Editing a minibinder against a bacterial Rrf2 family regulator

The target was a bacterial transcriptional regulator of the Rrf2 family, and the binder was a 63-residue helical miniprotein.

Target sequence: MKLITKETDYAVRALANLAKDGALLKNAKLISIKEKIPYPFLRKILRKFKEKKYIETKKGINGGIRLIKNPKKINITDVIELFQGRIELSSCMFRKKLCANRKTCVLRKKIIGIEDTVIQKFKNITIHDLVRGKGGRDEKKDN

Starting design: GLQGYNPANVRMLMSMSADERIEASKMDPEFKAAREAHNRLKAQGASEDEIKEGFIREVMRVD

Predicted starting complex, target first:
């Protein structure tokens, strides 16, 4: 089981890239190359972000994509839920086949508690936190 | 040329390694002309900077 799917990973990369340059319109094909996201996959991701008002797009020569939602207000749990649904650690076995009896109710409660903790940890990580190239950085040492 | 282009797009293009340019051209057929320019300039003995500039020019070509 993976906590973060390939699609969610790509979505986080795309958002972080867009957040680096604020209101500037960026070319989707260049984002695809720079972030190593297959372009058809990126187009699907961007369509979802547009539907949810995370980005806007403009057509034409001077067009592109920009982030319109504040990156300090986009946390990792939001992105996970957008592309893969609620975080779940237990398999169908724990919820359907073992839970028919009393003992799995206790284990299920413990697992739900762990799930809630993971959800809260990801809520504390924003897209803004992932933008490392802005703010007068450690890469400054290379001249 | 690149005059008048959005600085964010230019910054992304200028940050690409040769490997990134070639790998991207293999994954996206829209960059085939850029790959061909890269290969042609390399065969002509152009500098790495000239090869990079030729690739970027093809990617930024306006239609």
């Amino acid at each position: 089981m993976k906590l973060i799917t390939k699609e969610t990973d790509y979505a986080v990369r795309a958002l972080a890239n867009l957040a680096k340059d604020g209101a500037l319109l960026k070319n989707a094909k260049l984002i695809s190359i720079k972030e190593k996201i297959p372009y058809p996959f990126l187009r699907k991701i961007l369509r979802k972000f547009k539907e949810k008002k995370y980005i806007e797009t403009k057509k034409g020569i001077n067009g592109g994509i920009r982030l319109i939602k504040n990156p300090k207000k986009i946390n990792i749990t939001d992105v996970i839920e957008l592309f893969q649904g609620r975080i779940e650690l237990s398999s169908c076995m724990f919820r359907k086949k073992l839970c028919a009896n009393r003992k799995t109710c206790v284990l299920r409660k413990k697992i739900i508690g762990i799930e809630d903790t993971v959800i809260q940890k990801f809520k504390n990580i924003t897209i803004h936190d992932l933008v490392r190239g802005k703010g007068g950085r450690d890469e400054k040492k290379d001249n | 040329g690149l005059q008048g282009y959005n600085p964010a797009n230019v910054r992304m293009l200028m940050s690409m390694s040769a490997d990134e340019r070639i790998e991207a051209s293999k994954m996206d057929p829209e960059f085939k002309a850029a790959r061909e320019a890269h290969n042609r300039l390399k065969a002509q003995g152009a500098s790495e900077d000239e090869i990079k500039e030729g690739f970027i020019r093809e990617v930024m070509r306006v239609d």

All structures and binding effects here were predicted by a model, not observed in experiments.

The binder's first helix lay along the target, with Ala8, Asn9, Met12 and Leu13 covering a patch formed by target Asp21, Leu24, Lys26, Asn27, Leu30 and Ile31. Binder Met16, Ala24 and Phe31 gathered around target Ile33. Two salt bridges joined binder Arg11 to target Asp21 and binder Glu30 to target Lys29. Each variant was made from the working design, the best so far, and compared with it.

1. M16V/E20Y changed binder Met16, which rested on target Ile33, and Glu20, which grazed target Ile33, Lys34 and Lys36. The variant was predicted to bind far worse, and no reliable pose emerged. Valine may have lacked methionine's reach, or tyrosine may have suited the nearby lysines less well than an acid did.

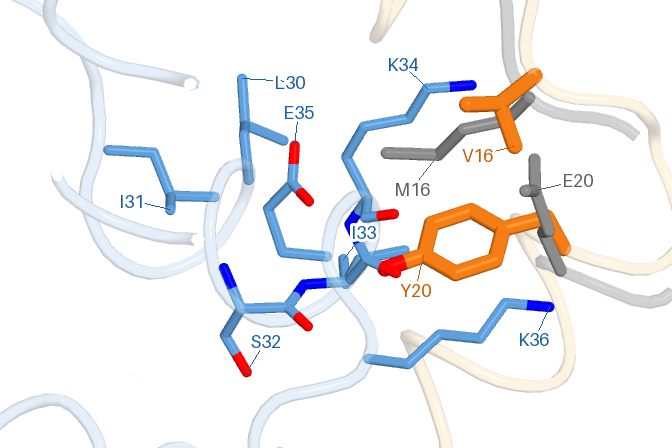
M16V/E20Y laid onto the earlier pose near target Ile33, Lys34 and Lys36, with old side chains gray, new ones orange and target residues blue. Each close-up shows one of several predicted models, with close polar atoms joined by dashes; the text goes by what most predictions agree on, which may be fewer bonds.

2. N6E/A8P altered binder Asn6, hydrogen-bonded to the backbone of target Leu25, and Ala8, nestled against target Asp21, Leu24 and Lys26. Predicted affinity fell sharply, and the binder could not be placed with confidence. Glutamate lacks asparagine's side-chain hydrogen-bond donor, and proline constrains the backbone, so either could have disturbed the start of the first helix.

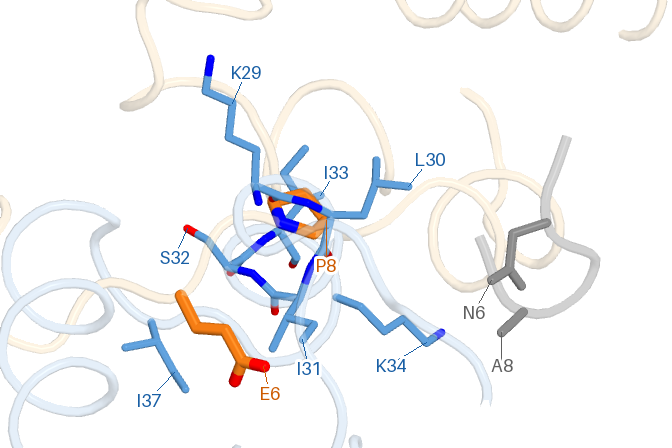
N6E/A8P laid onto the earlier pose, with target Lys29, Leu30, Ile31 and Ile33.

3. N9D/R11K edited binder Asn9, which touched target Lys26, Asn27 and Leu30 and bonded to the Asn27 backbone, and Arg11, the partner of target Asp21. The pair was a large improvement for predicted binding and entered the working design. Asp9 and Lys11 kept those contacts, but the pose shifted. Binder Asn6 traded the backbone of target Leu25 for that of Gly63, binder Asp28 bonded to the target Tyr39 backbone, and binder Met16 reached target Lys34, while binder Leu13 left target Leu30. An acid beside target Lys26 plausibly helped, though neither edit was tested alone.

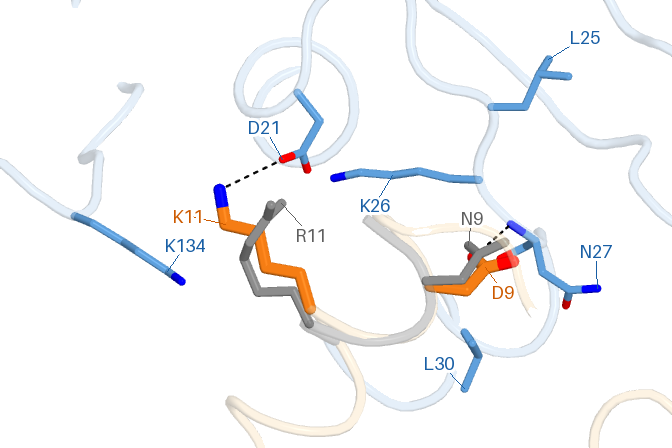
N9D/R11K with target Asp21, Lys26, Asn27 and Leu30.

4. A24H/D49Q replaced binder Ala24, which sat against target Ile33, and Asp49, which had no lasting target contact. This was a major downgrade to modelled binding. His24 hydrogen-bonded to target Ser32 and touched Ile33 and Lys36, while Gln49 stayed clear. However, binder Ala8 lost target Asp21 and binder Val59 lost target Ile33. The larger ring may have won local contacts at the expense of the wider fit.

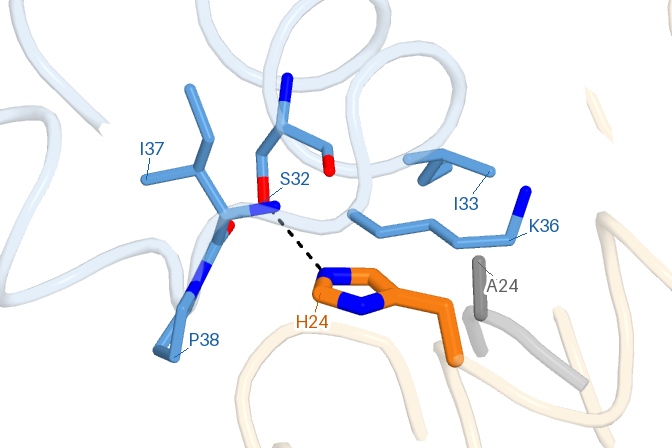
A24H with target Ser32, Ile33 and Lys36.

5. A24H/D28T combined the same edit beside target Ile33 with one at binder Asp28, which touched target Tyr39 and bonded to its backbone. The predicted outcome for target engagement was a heavy loss, with no dependable pose. Histidine, shared with the previous variant, was the likelier culprit, but the effect of threonine could not be separated.

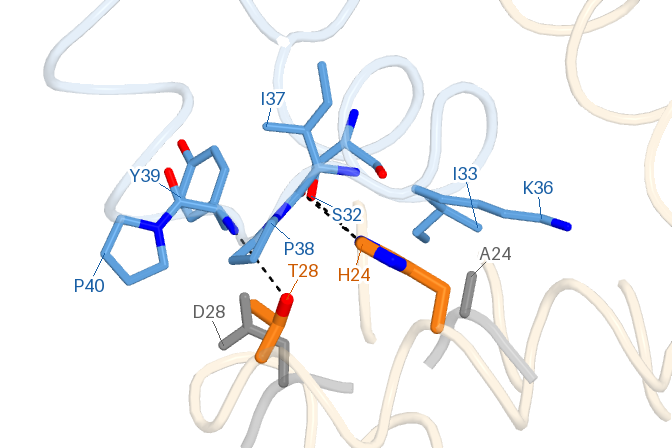
A24H/D28T with target Ile33, Lys36, Pro38 and Tyr39.

6. Q3E/A24H changed binder Gln3, a loop residue without a steady target partner, and again Ala24 on target Ile33. This binder was predicted to fall well short of the working design. Glu3 found no partner either, His24 touched only target Lys36, and binder Asn6 lost its bond to target Gly63. Similar losses with three different companion edits suggested that histidine was too bulky here.

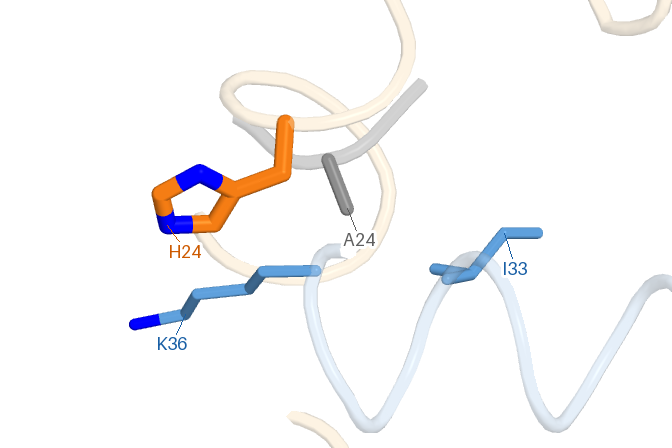
A24H with target Ile33 and Lys36.

7. N6S/R21L edited binder Asn6, now bonded to the backbone of target Asn62 and Gly63, and Arg21, which only brushed target Ile33. The variant was expected to bind much more weakly. Ser6 bonded to the target Leu25 backbone, binder Leu13 returned to target Leu30, and Leu21 made no steady contact. This resembled the starting arrangement, so serine may have been unable to hold the newer one.

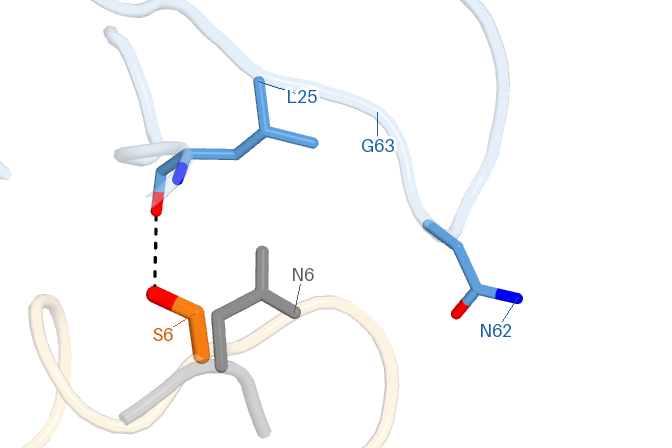
N6S with target Leu25, Asn62 and Gly63.

8. N6Y/M16D replaced binder Asn6, with its bonds to target Asn62 and Gly63, and Met16, which lay on target Ile33 and Lys34. Computed affinity dropped steeply, and the pose was left uncertain. Tyrosine could hardly copy the bonding geometry of a small amide, and charged aspartate was probably a poor cover for the hydrophobic target Ile33.

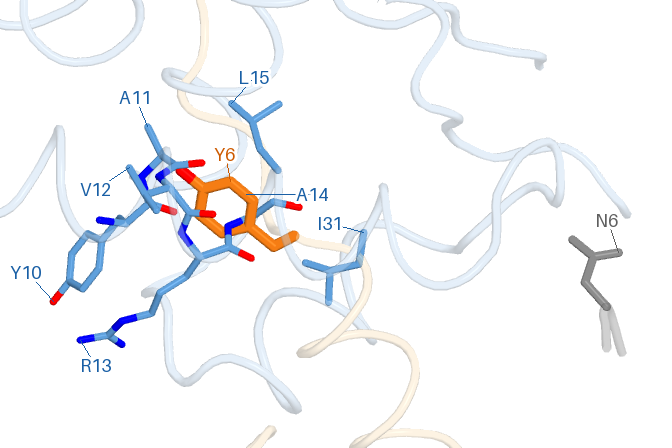
N6Y laid onto the earlier pose, with target Tyr10, Arg13 and Ile31.

9. A8L/K11L changed binder Ala8, set against target Asp21, Leu24 and Lys26, and Lys11, salt-bridged to that same Asp21. The pair was a severe setback for predicted binding. The binder adopted a different pose in which neither leucine held a target contact. Leucine could not replace the salt bridge and may also have overfilled the alanine's space.

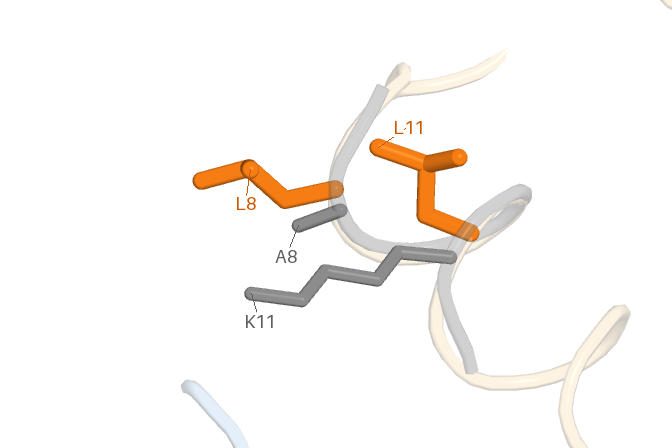
A8L/K11L with the old binder laid onto the new pose and no target residue near enough to draw.

10. A24V/F55I altered two binder residues that both touched target Ile33, Ala24 and Phe55. Modelled binding took a large step down. The binder settled differently, with Val24 on target Pro38, Pro40 and Phe41 and Ile55 out of contact. Added bulk at one position or the missing aromatic ring at the other may have spoiled the fit around target Ile33.

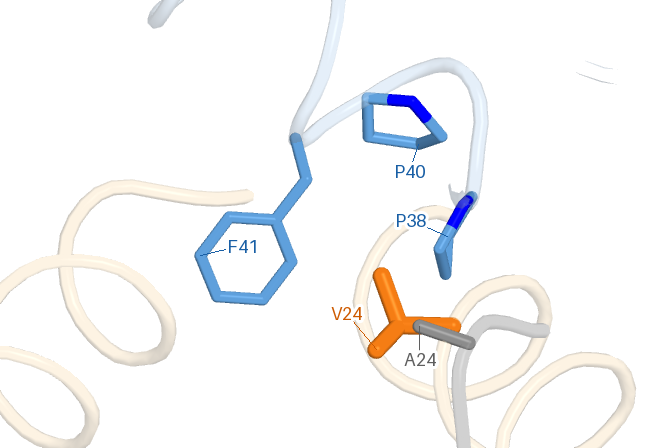
A24V with the old binder laid onto the new pose, beside target Pro38, Pro40 and Phe41.

11. A24L/M27F edited binder Ala24, next to target Ile33, and Met27, which lay across target Lys36 and Pro38. Engagement of the target was predicted to suffer greatly, and no trustworthy pose was found. Leucine fitted the pattern that larger residues at binder position 24 fared badly, although a rigid ring in place of flexible methionine could also have hurt.

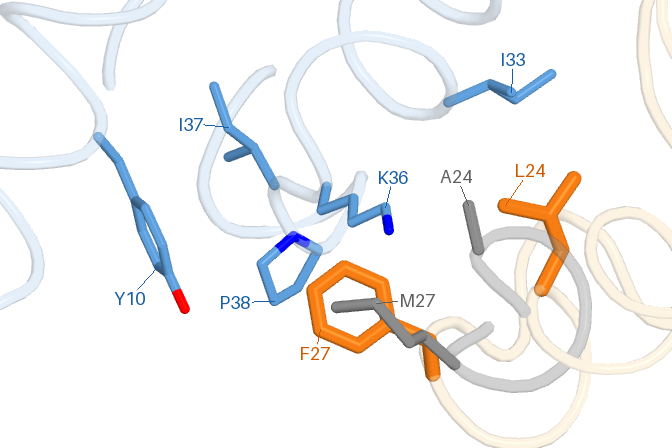
A24L/M27F with target Ile33, Lys36 and Pro38.

12. A8R/E30Q replaced binder Ala8, in its niche by target Asp21, Leu24 and Lys26, and Glu30, which touched target Tyr39 and formed a salt bridge with Lys29. This binder badly underperformed the working design in the prediction and had no clear placement. Arginine may have been too large, as was suspected for leucine, while glutamine gave up the charge pairing.

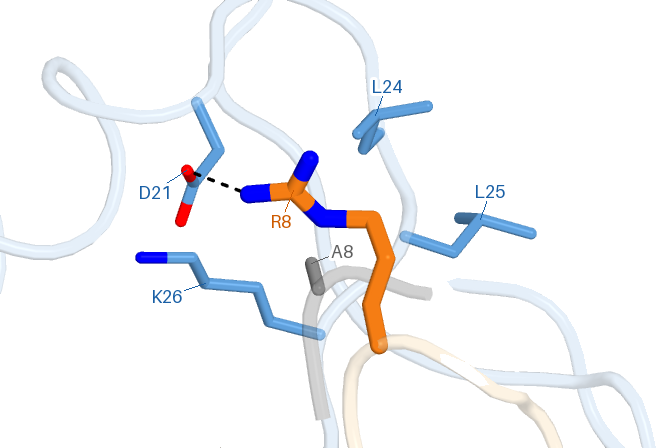
A8R with target Asp21, Leu24, Leu25 and Lys26.

13. N6H/V59Y changed binder Asn6, bonded to target Asn62 and Gly63, and Val59, which fitted against target Lys29, Leu30 and Ile33. The variant was predicted to bind far less well, and its pose was unresolved. Tyrosine may have crowded the valine's site. Histidine joined glutamate, serine and tyrosine as Asn6 replacements that accompanied large losses, though always with a second edit.

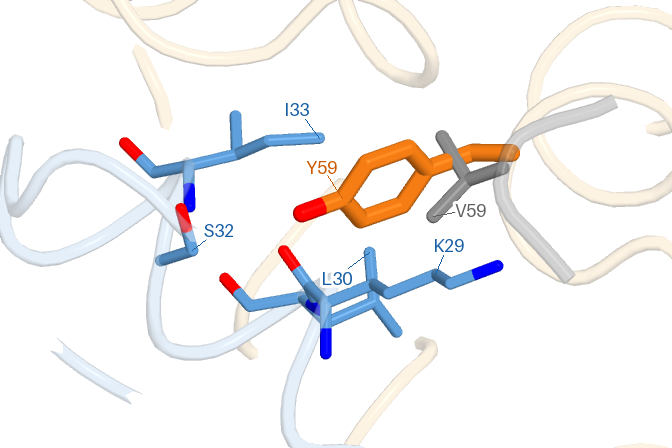
V59Y laid onto the earlier pose, with target Lys29, Leu30 and Ile33.

14. D28T/A33G edited binder Asp28, the partner of target Tyr39, and binder Ala33, which had no steady target contact. Predicted affinity rose, and both edits were carried forward. Thr28 kept the packing and backbone bond with target Tyr39, while Gly33 remained out of contact. The backbones of binder Met60 and Val62 gained hydrogen bonds to target Lys29, which lost its salt bridge to binder Glu30, and binder Phe31 left target Ser32. Lys29 thus changed partners, but the contacts did not reveal which edit was responsible. The result also pointed further toward histidine as the problem in variant 5.

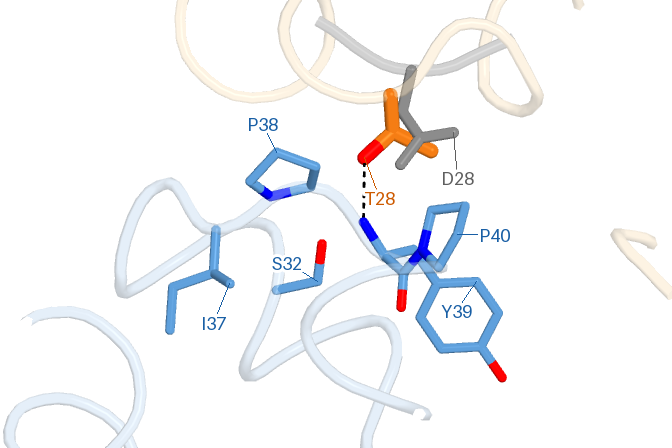
D28T with target Pro38, Tyr39 and Pro40.

15. D9Y/I56G replaced binder Asp9, which touched target Lys26, Asn27 and Leu30 and bonded to the Asn27 backbone, and Ile56, which also leaned on target Leu30. The pair was a serious setback for computed binding and yielded no convincing pose. Tyrosine removed a compact acid from beside a lysine, while glycine took hydrophobic cover from target Leu30 and may have loosened the binder's fourth helix.

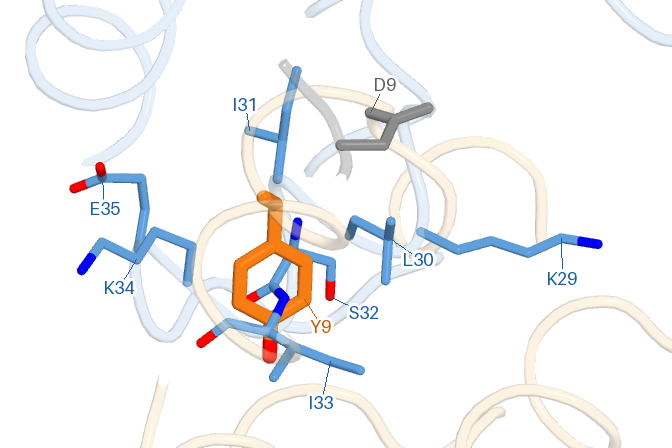
D9Y laid onto the earlier pose, with target Lys29, Leu30 and Ile31.

16. I22L/A24G changed binder Ile22, which made no steady target contact, and Ala24, still against target Ile33. This was an upgrade to predicted binding, and both edits were kept. Leu22 stayed off the target, and Gly24 only skimmed target Ser32, Ile33 and Lys36. Removing the methyl group may have eased a tight approach, consistent with the losses alongside histidine, valine and leucine, although a contribution from Leu22 could not be excluded.

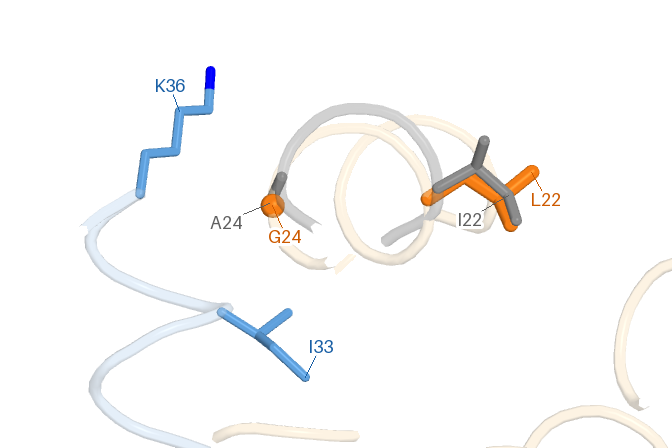
I22L/A24G with target Ile33 and Lys36.

The best design overall was variant 16, carrying N9D/R11K/I22L/A24G/D28T/A33G. It had a confidently modelled interface and was predicted to bind far better than the start.

Final design: GLQGYNPADVKMLMSMSADERLEGSKMTPEFKGAREAHNRLKAQGASEDEIKEGFIREVMRVD

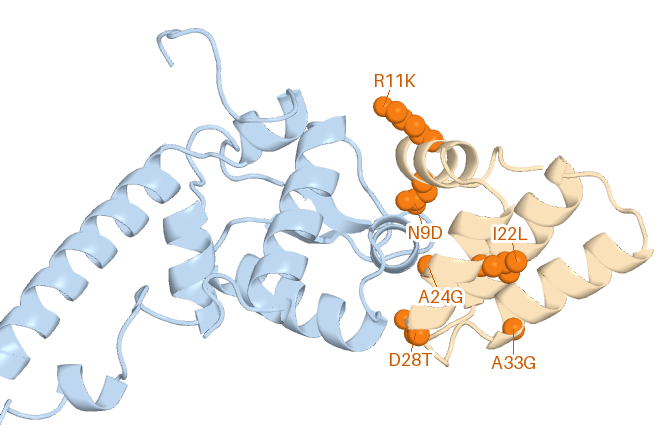
The final complex, with the target pale blue, the binder pale orange and side chains that differ from the start as orange spheres.

Because edits came in pairs, the lessons for single positions remain inferences. The predictions favored hydrophobic cover for target Leu30 and Ile33, supplied by binder Met12, Met16, Phe31, Phe55, Ile56, Val59 and Met60, with binder Met27 reaching target Pro38. Around this core they favored complementary charges: binder Asp9 beside target Lys26, binder Lys11 against target Asp21, and binder Glu23 against target Lys36. The target's backbone offered anchors for compact polar side chains, with binder Asn6 at target Asn62 and Gly63, binder Asp9 at target Asn27, and binder Thr28 at target Tyr39. Target Lys29 could be satisfied by the binder's C-terminal backbone.

The predictions also favored very small residues where the proteins came close, alanine at binder position 8 and glycine or alanine at position 24. They argued against enlarging either, replacing binder Asn6, putting aromatic rings at binder positions 9 or 59, removing the charge facing target Asp21, or trimming the side chains that covered target Leu30 and Ile33.